Researcher: The target is an IPExxxVDY family protein from Flavobacteriaceae.

Target sequence: MLSHKLEFDDIDYYQLVAIHSSMEEYKMAYFLNKHLDLRLKRSHFDLDFNHGEIQALYPLFDFKEPENYRSYYLIKNKFKGSIKKVVSSGSLFIEEDMSSQITYLIPEYKEVDYFLKIEDDTEGEEQSIINKIAFIPQVITTYMVDINQLKSKNNLILD

Starting minibinder sequence: MEEIKKAIREGIKMLKNYKEGENEVIHNVLLKIFSVKFDLEEKGELTEEKKEVFMRLYEIKEAVKKLKEGRVEFLMEELEEVLKEIE

Modelled complex:
């Protein structure tokens, strides 16, 4: 009965799609639902990660297909956090400068705006999925990630 | 305009009757409402009057994201005001 959820078969049995697009997360979810015939909805949790001074919350949408037991997870890769900076100590005119900093869930893929993680036992549909996402006009690039080369794969454990 | 009103009414109903977490219901209501905007854009049916309604809804979205407490109540009250004004 022991869950071995951390490092084993779940990582090896999923497909990961990288999506480069400037669409906001609501619009990305809408177009994926339309083009892939999904019902992505905001998950009850965000992916919560500490990046030193920034506590990042990466939006997560999910959909579980009842017929095929396939699970889809739309994950935003970037978080824009704010760090208070005191520009100069002792100045009467110091206004707190809200310096923004971008953190990444998967830092080795900084150009990627979204990941679509697909947990299933069917591999023959990968190119069809990529083609459908590529038809979305505001998607700049999309490709299948080689998860065996992924250094931050533990950040994609969604249970 | 009826598609916008319908989405807003359904969103208010969801906010009154939610059993999921606050964050979940808020974002799913916003997804439902803005999905109408995206559908109208795709059809070429987003008129200037509809754009003004969605600009106000966008401002409500940004305001609710800044609130620490009372987000469901704020969103519901603001949606009721929008619905009243576009009837």
């Amino acid at each position: 009965m022991l869950s071995h959820k951390l490092e084993f078969d779940d990582i090896d049995y999923y497909q990961l799609v990288a999506i480069h697009s400037s669409m906001e997360e609501y619009k990305m979810a809408y177009f994926l639902n339309k083009h892939l015939d999904l019902r992505l909805k905001r998950s009850h949790f965000d992916l919560d990660f500490n990046h030193g001074e920034i506590q990042a919350l990466y939006p997560l949408f999910d959909f579980k297909e009842p017929e095929n037991y396939r699970s889809y997870y739309l994950i935003k890769n970037k978080f824009k956090g704010s760090i208070k900076k005191v520009v100069s100590s002792g100045s009467l005119f110091i206004e707190e400068d809200m310096s923004s900093q971008i953190t990444y869930l998967i830092p080795e893929y900084k150009e990627v705006d979204y990941f679509l993680k697909i947990e299933d036992d069917t591999e023959g549909e990968e190119q069809s999925i990529i083609n459908k996402i590529a038809f979305i006009p505001q998607v700049i690039t999309t490709y299948m990630v080689d998860i065996n080369q992924l250094k931050s794969k533990n950040n994609l454990i969604l249970d | 305009m009826e598609e916008i009103k319908k989405a807003i009414r359904e969103g208010i109903k969801m906010l009154k009757n939610y059993k999921e977490g606050e964050n979940e219901v808020i974002h799913n209501v916003l997804l439902k409402i803005f999905s109408v905007k995206f559908d109208l854009e795709e059809k070429g049916e987003l008129t200037e009057e509809k754009k003004e309604v969605f600009m106000r809804l966008y401002e409500i979205k940004e305001a609710v994201k800044k609130l620490k407490e009372g987000r469901v109540e704020f969103l519901m009250e603001e949606l009721e005001e929008v619905l009243k004004e576009i009837e």

All structures and binding outcomes here are computed predictions, not measurements.

Does the E42R mutant bind the target more tightly or more loosely than the starting design, our baseline?

Modeller: More loosely, by prediction. The binder's Glu42, on helix 2, rests against target Phe31, and with arginine there no reliable bound arrangement emerges. The substitution reverses the charge near target Lys34, so repulsion is a plausible cause.

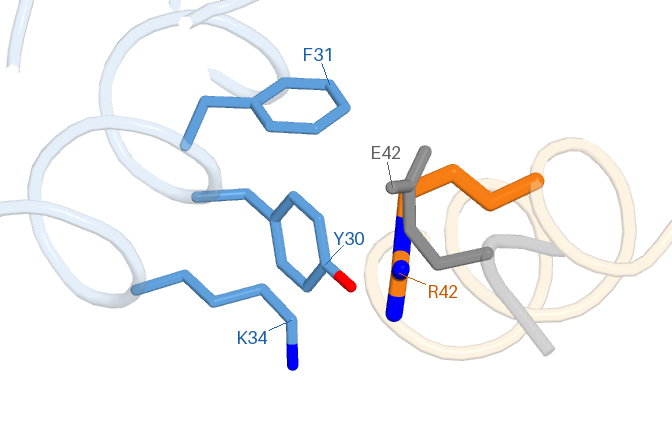
E42R near target Tyr30, Phe31 and Lys34, with the old side chain gray, the new one orange and target residues blue. Each close-up shows one of several predicted models, with close polar atoms joined by dashes; a bond that most other predictions lack is treated as absent in the text.

Researcher: Is binding lost with L31Y?

Modeller: Yes, predicted binding declines. The binder's Leu31, in the middle of helix 2, touches target Tyr26, while the tyrosine mutant has no well-defined placement. The surrounding patch is largely nonpolar, so burying a hydroxyl there may be costly.

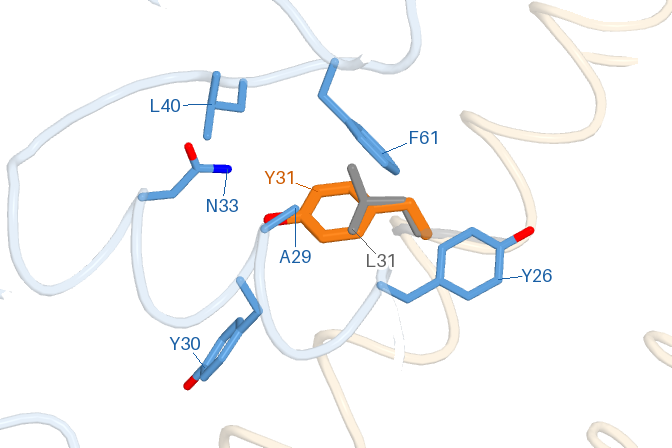
L31Y laid onto the baseline's pose, with target Tyr26, Ala29, Tyr30 and Phe61.

Researcher: How does F38R affect the binder?

Modeller: It is expected to underperform the baseline. The binder's Phe38, on helix 2, lies against target Tyr26, Lys27 and Tyr30. With arginine, the docking becomes uncertain. A flexible, positive side chain is probably a poor replacement for a flat ring among tyrosines and a lysine.

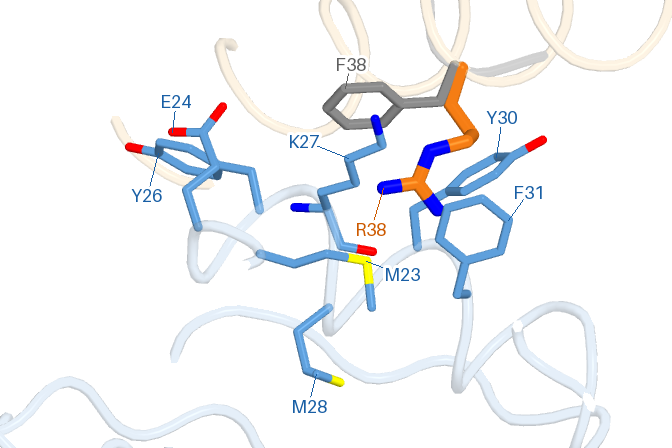
F38R laid onto the baseline's pose, with target Tyr26, Lys27 and Tyr30.

Researcher: What happens when the binder carries L30S?

Modeller: Predicted binding deteriorates. Leu30, also on the binder's helix 2, leans on target Tyr26, and the serine mutant cannot be placed with confidence. Small, polar serine presumably fails to cover the ring as leucine does.

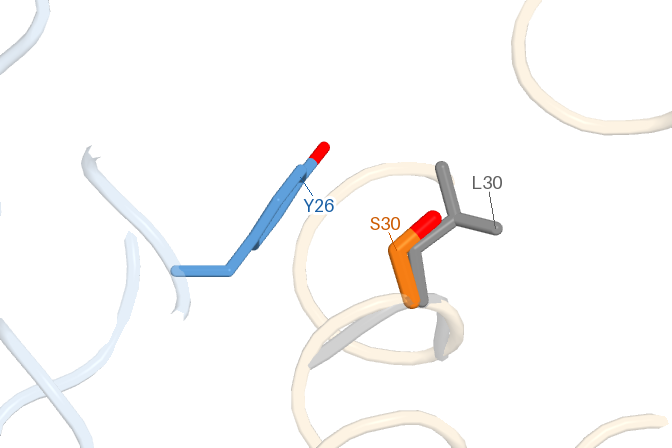
L30S laid onto the baseline's pose, beside target Tyr26.

Researcher: Would dropping I26A mean missing a better binder?

Modeller: Yes, it is predicted to bind far better, and it becomes the baseline. Neither isoleucine nor alanine at this helix 2 position keeps a steady hold on the target. Elsewhere, binder Lys65 gains a salt bridge to target Glu25, while binder Glu62 comes near the like-charged target Glu24. A smaller side chain may let the helices settle differently, but the contacts do not clearly explain so large a gain.

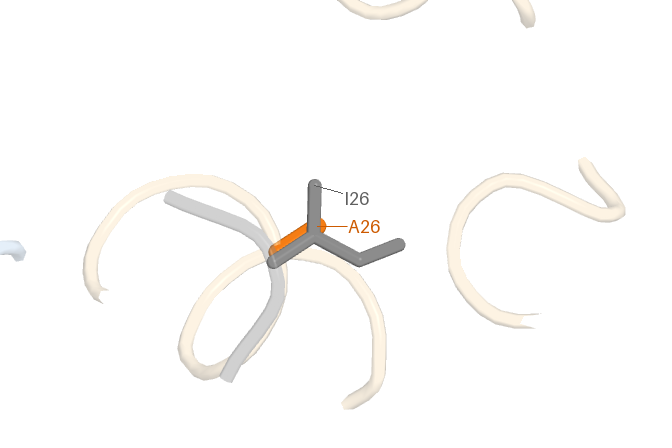
I26A, with no target residue close enough to be drawn.

Researcher: Following K61I, how does the binder compare with this new baseline?

Modeller: Its computed binding is far worse. The binder's Lys61, on helix 3, forms a salt bridge with target Glu24 and touches target Tyr26. Isoleucine keeps the tyrosine contact but loses the bridge. Binder Glu62 also ceases to sit near target Glu24, yet that relief apparently cannot make up for the missing positive charge.

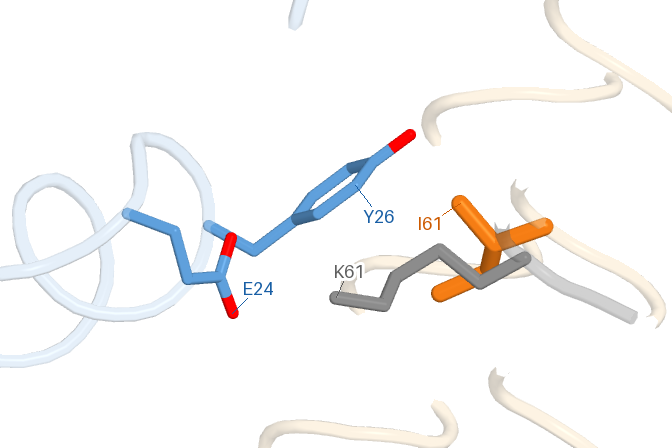
K61I beside target Glu24 and Tyr26.

Researcher: Does L31S bind more tightly or more loosely than the baseline?

Modeller: Far more loosely, in the prediction. The binder's Leu31 meets target Tyr26, whereas serine leaves the complex without a dependable arrangement. As with tyrosine, a hydroxyl seems unwelcome here, and serine also gives up most of leucine's nonpolar bulk.

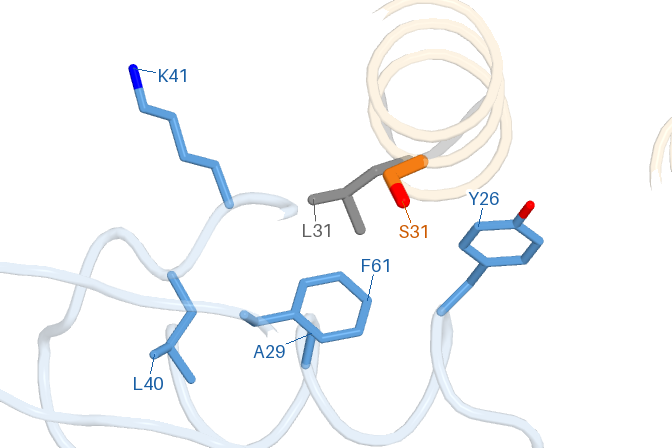
L31S with target Tyr26, Ala29, Leu40 and Phe61.

Researcher: Does F38L cost any binding?

Modeller: Yes, predicted binding falls sharply. The binder's Phe38 spans target Tyr26, Lys27 and Tyr30, but the leucine mutant finds no convincing fit. Since both leucine and arginine fall short, the site probably favors a broad aromatic ring, and hydrophobicity alone seems insufficient.

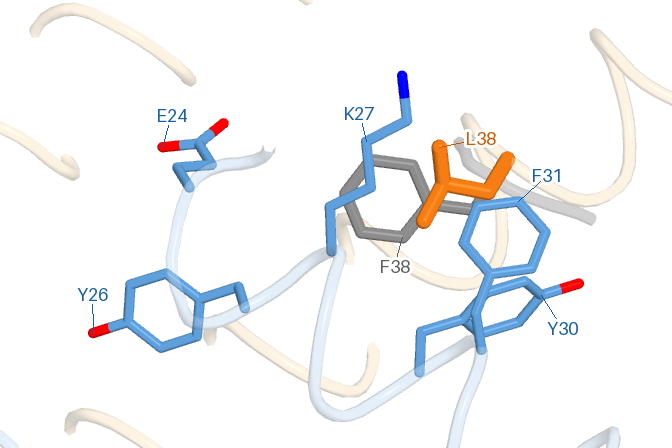
F38L with target Tyr26, Lys27 and Tyr30.

Researcher: How does E24Q measure up?

Modeller: It is expected to roughly match the baseline, so it is not carried forward. The binder's Glu24, early in helix 2, touches target Ser43 and His44 and hydrogen-bonds to the histidine. Glutamine stays against both, also reaches target Arg42, and hydrogen-bonds to target Asp46 instead. A polar side chain of the same length seems to make an even trade on this loop.

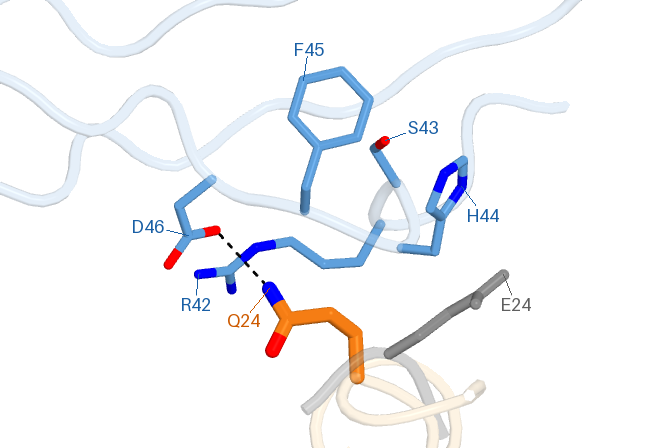
E24Q with target Arg42, Ser43, His44 and Asp46.

Researcher: What happens to binding with L31F?

Modeller: Predicted binding improves, and L31F joins I26A in the baseline. Where leucine touches only target Tyr26, phenylalanine also reaches target Ala29, Tyr30 and Phe61. Binder Phe34 gains a contact with target Tyr26 as well. The ring probably fills this nonpolar patch more fully, without the hydroxyl that tyrosine brings.

Meanwhile, binder Glu24 loses its hydrogen bond to target His44, binder Lys65 loses its bridge to target Glu25, and binder Glu62 no longer lies near target Glu24.

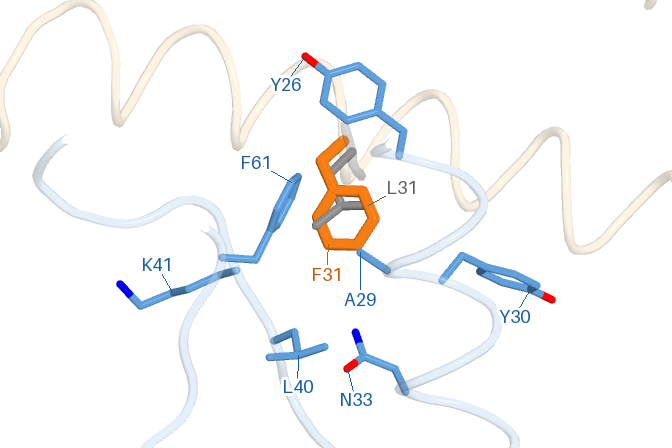
L31F with target Tyr26, Ala29, Tyr30 and Phe61.

Researcher: Would leaving out F31M mean overlooking a better binder?

Modeller: No, its predicted binding is far worse. Methionine at binder position 31 retains the contacts with target Ala29 and Phe61 but loses those with target Tyr26 and Tyr30. This suggests that a thin, flexible chain can reach into the patch but lacks the width to engage the tyrosines too.

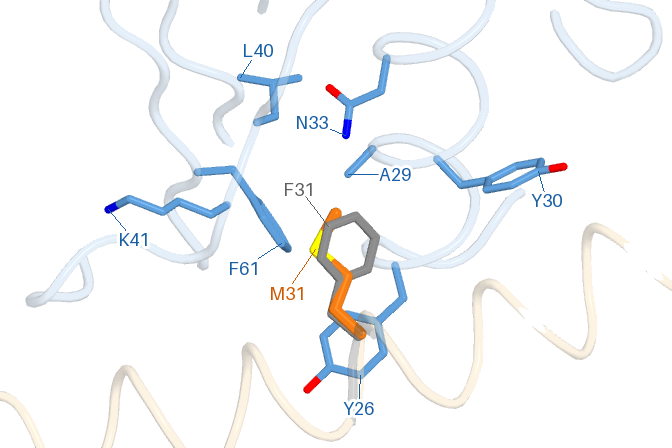
F31M with target Tyr26, Ala29, Tyr30 and Phe61.

Researcher: After E42S, how does the binder compare with the baseline?

Modeller: It is predicted to bind worse. In this baseline, binder Glu42 rests on target Phe31 and forms a salt bridge with target Lys34. Serine only grazes target Tyr30 and Lys34, and binder Asp39 loses its packing against that tyrosine. Together with the arginine mutant, this suggests a need for both reach and negative charge.

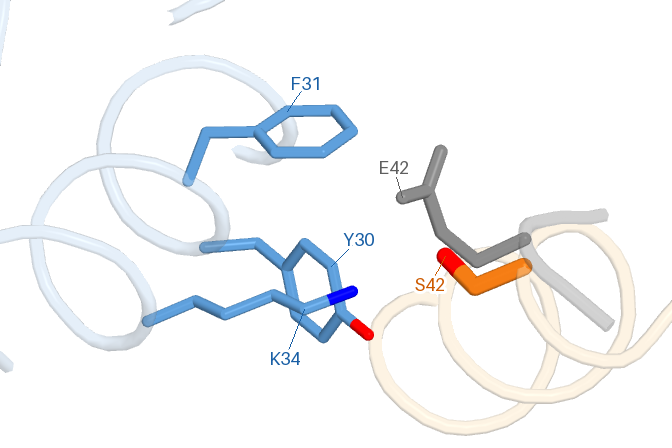
E42S near target Tyr30, Phe31 and Lys34.

Researcher: Is binding tighter or looser with E24D?

Modeller: Looser, according to the prediction. Binder Glu24 now forms a salt bridge with target Lys41 and lies against target Ser43 and His44. Aspartate keeps the charge but is a carbon shorter, so it misses the bridge and merely brushes target Arg42, Ser43 and His44. Given that glutamine is tolerated in an earlier baseline, length may matter more than charge.

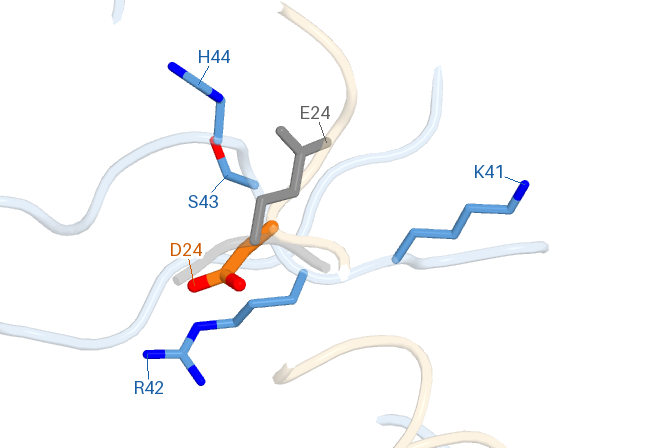
E24D with target Lys41, Arg42, Ser43 and His44.

Researcher: Is binding lost with N23H?

Modeller: No, predicted binding improves, and N23H enters the baseline. The binder's Asn23, early in helix 2, hardly reaches target Arg42 and Asp46. Histidine settles against target His44 and Phe45 and hydrogen-bonds to target Asp46, while binder Asn28 gains a contact with target Lys41. A ring with polar nitrogens probably suits a loop offering both aromatic and acidic partners.

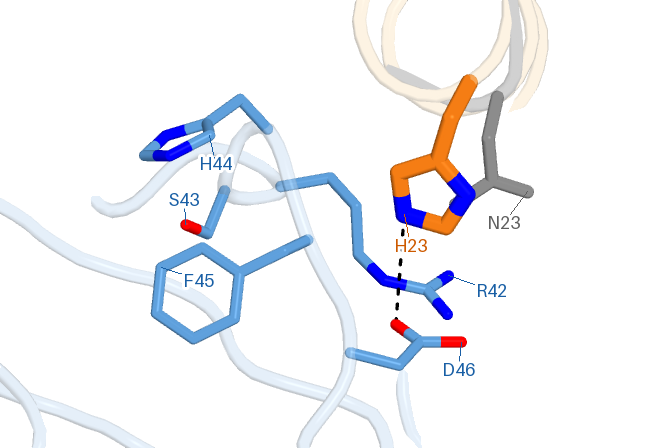
N23H with target Arg42, His44, Phe45 and Asp46.

Researcher: How does S35I affect the binder?

Modeller: It is expected to bind about as well as the baseline, so serine stays. Either residue at this helix 2 position touches target Tyr30. With isoleucine, binder Lys61 gains a salt bridge to target Glu25, but binder Glu24 loses contact with target Ser43, and binder Phe31 with target Tyr30. These changes may cancel out.

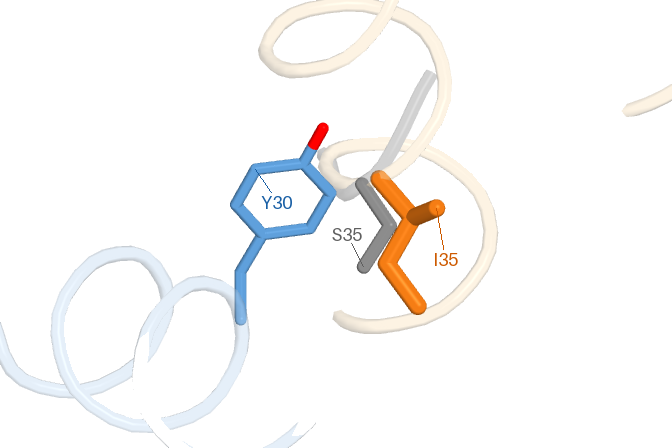
S35I beside target Tyr30.

Researcher: Which design is best overall?

Modeller: The one carrying N23H, I26A and L31F. It is predicted to bind far better than the start, with a confidently modelled interface.

Final sequence: MEEIKKAIREGIKMLKNYKEGEHEVAHNVLFKIFSVKFDLEEKGELTEEKKEVFMRLYEIKEAVKKLKEGRVEFLMEELEEVLKEIE

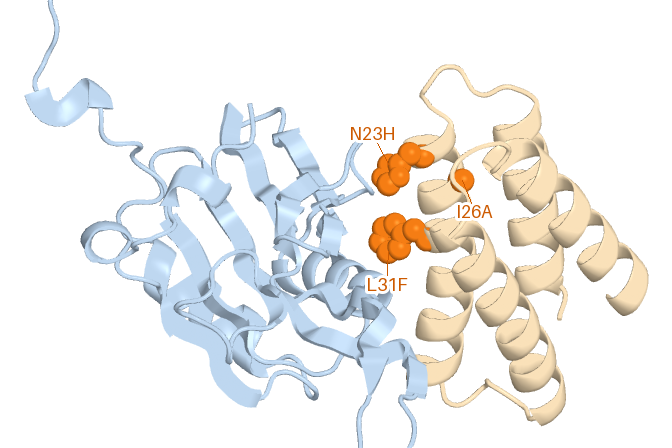
The final complex, with the target pale blue, the binder pale orange and the side chains that differ from the start as orange spheres.

Researcher: What does this target want from a binder?

Modeller: The predictions favor a helix that presents nonpolar side chains to target Tyr26 and Tyr30, with leucine at binder position 30 and phenylalanine at 31 and 38. Around these, they favor complementary charges: binder Glu42 for target Lys34, and binder Lys61 for target Glu24.

Along the target's loop, they favor histidine at binder position 23 and a long polar side chain at 24. Alanine is preferred to isoleucine at binder position 26, apparently indirectly, while 35 accepts serine or isoleucine. Binder His27 and Asn28 hydrogen-bond to target Arg42, and binder Glu41 pairs with target Lys27, though no mutant tests their importance.

In the binder, the predictions argue against serine at 30, hydroxyls or methionine at 31, losing the ring at 38, shortening 24, and giving up the native charges at 42 and 61.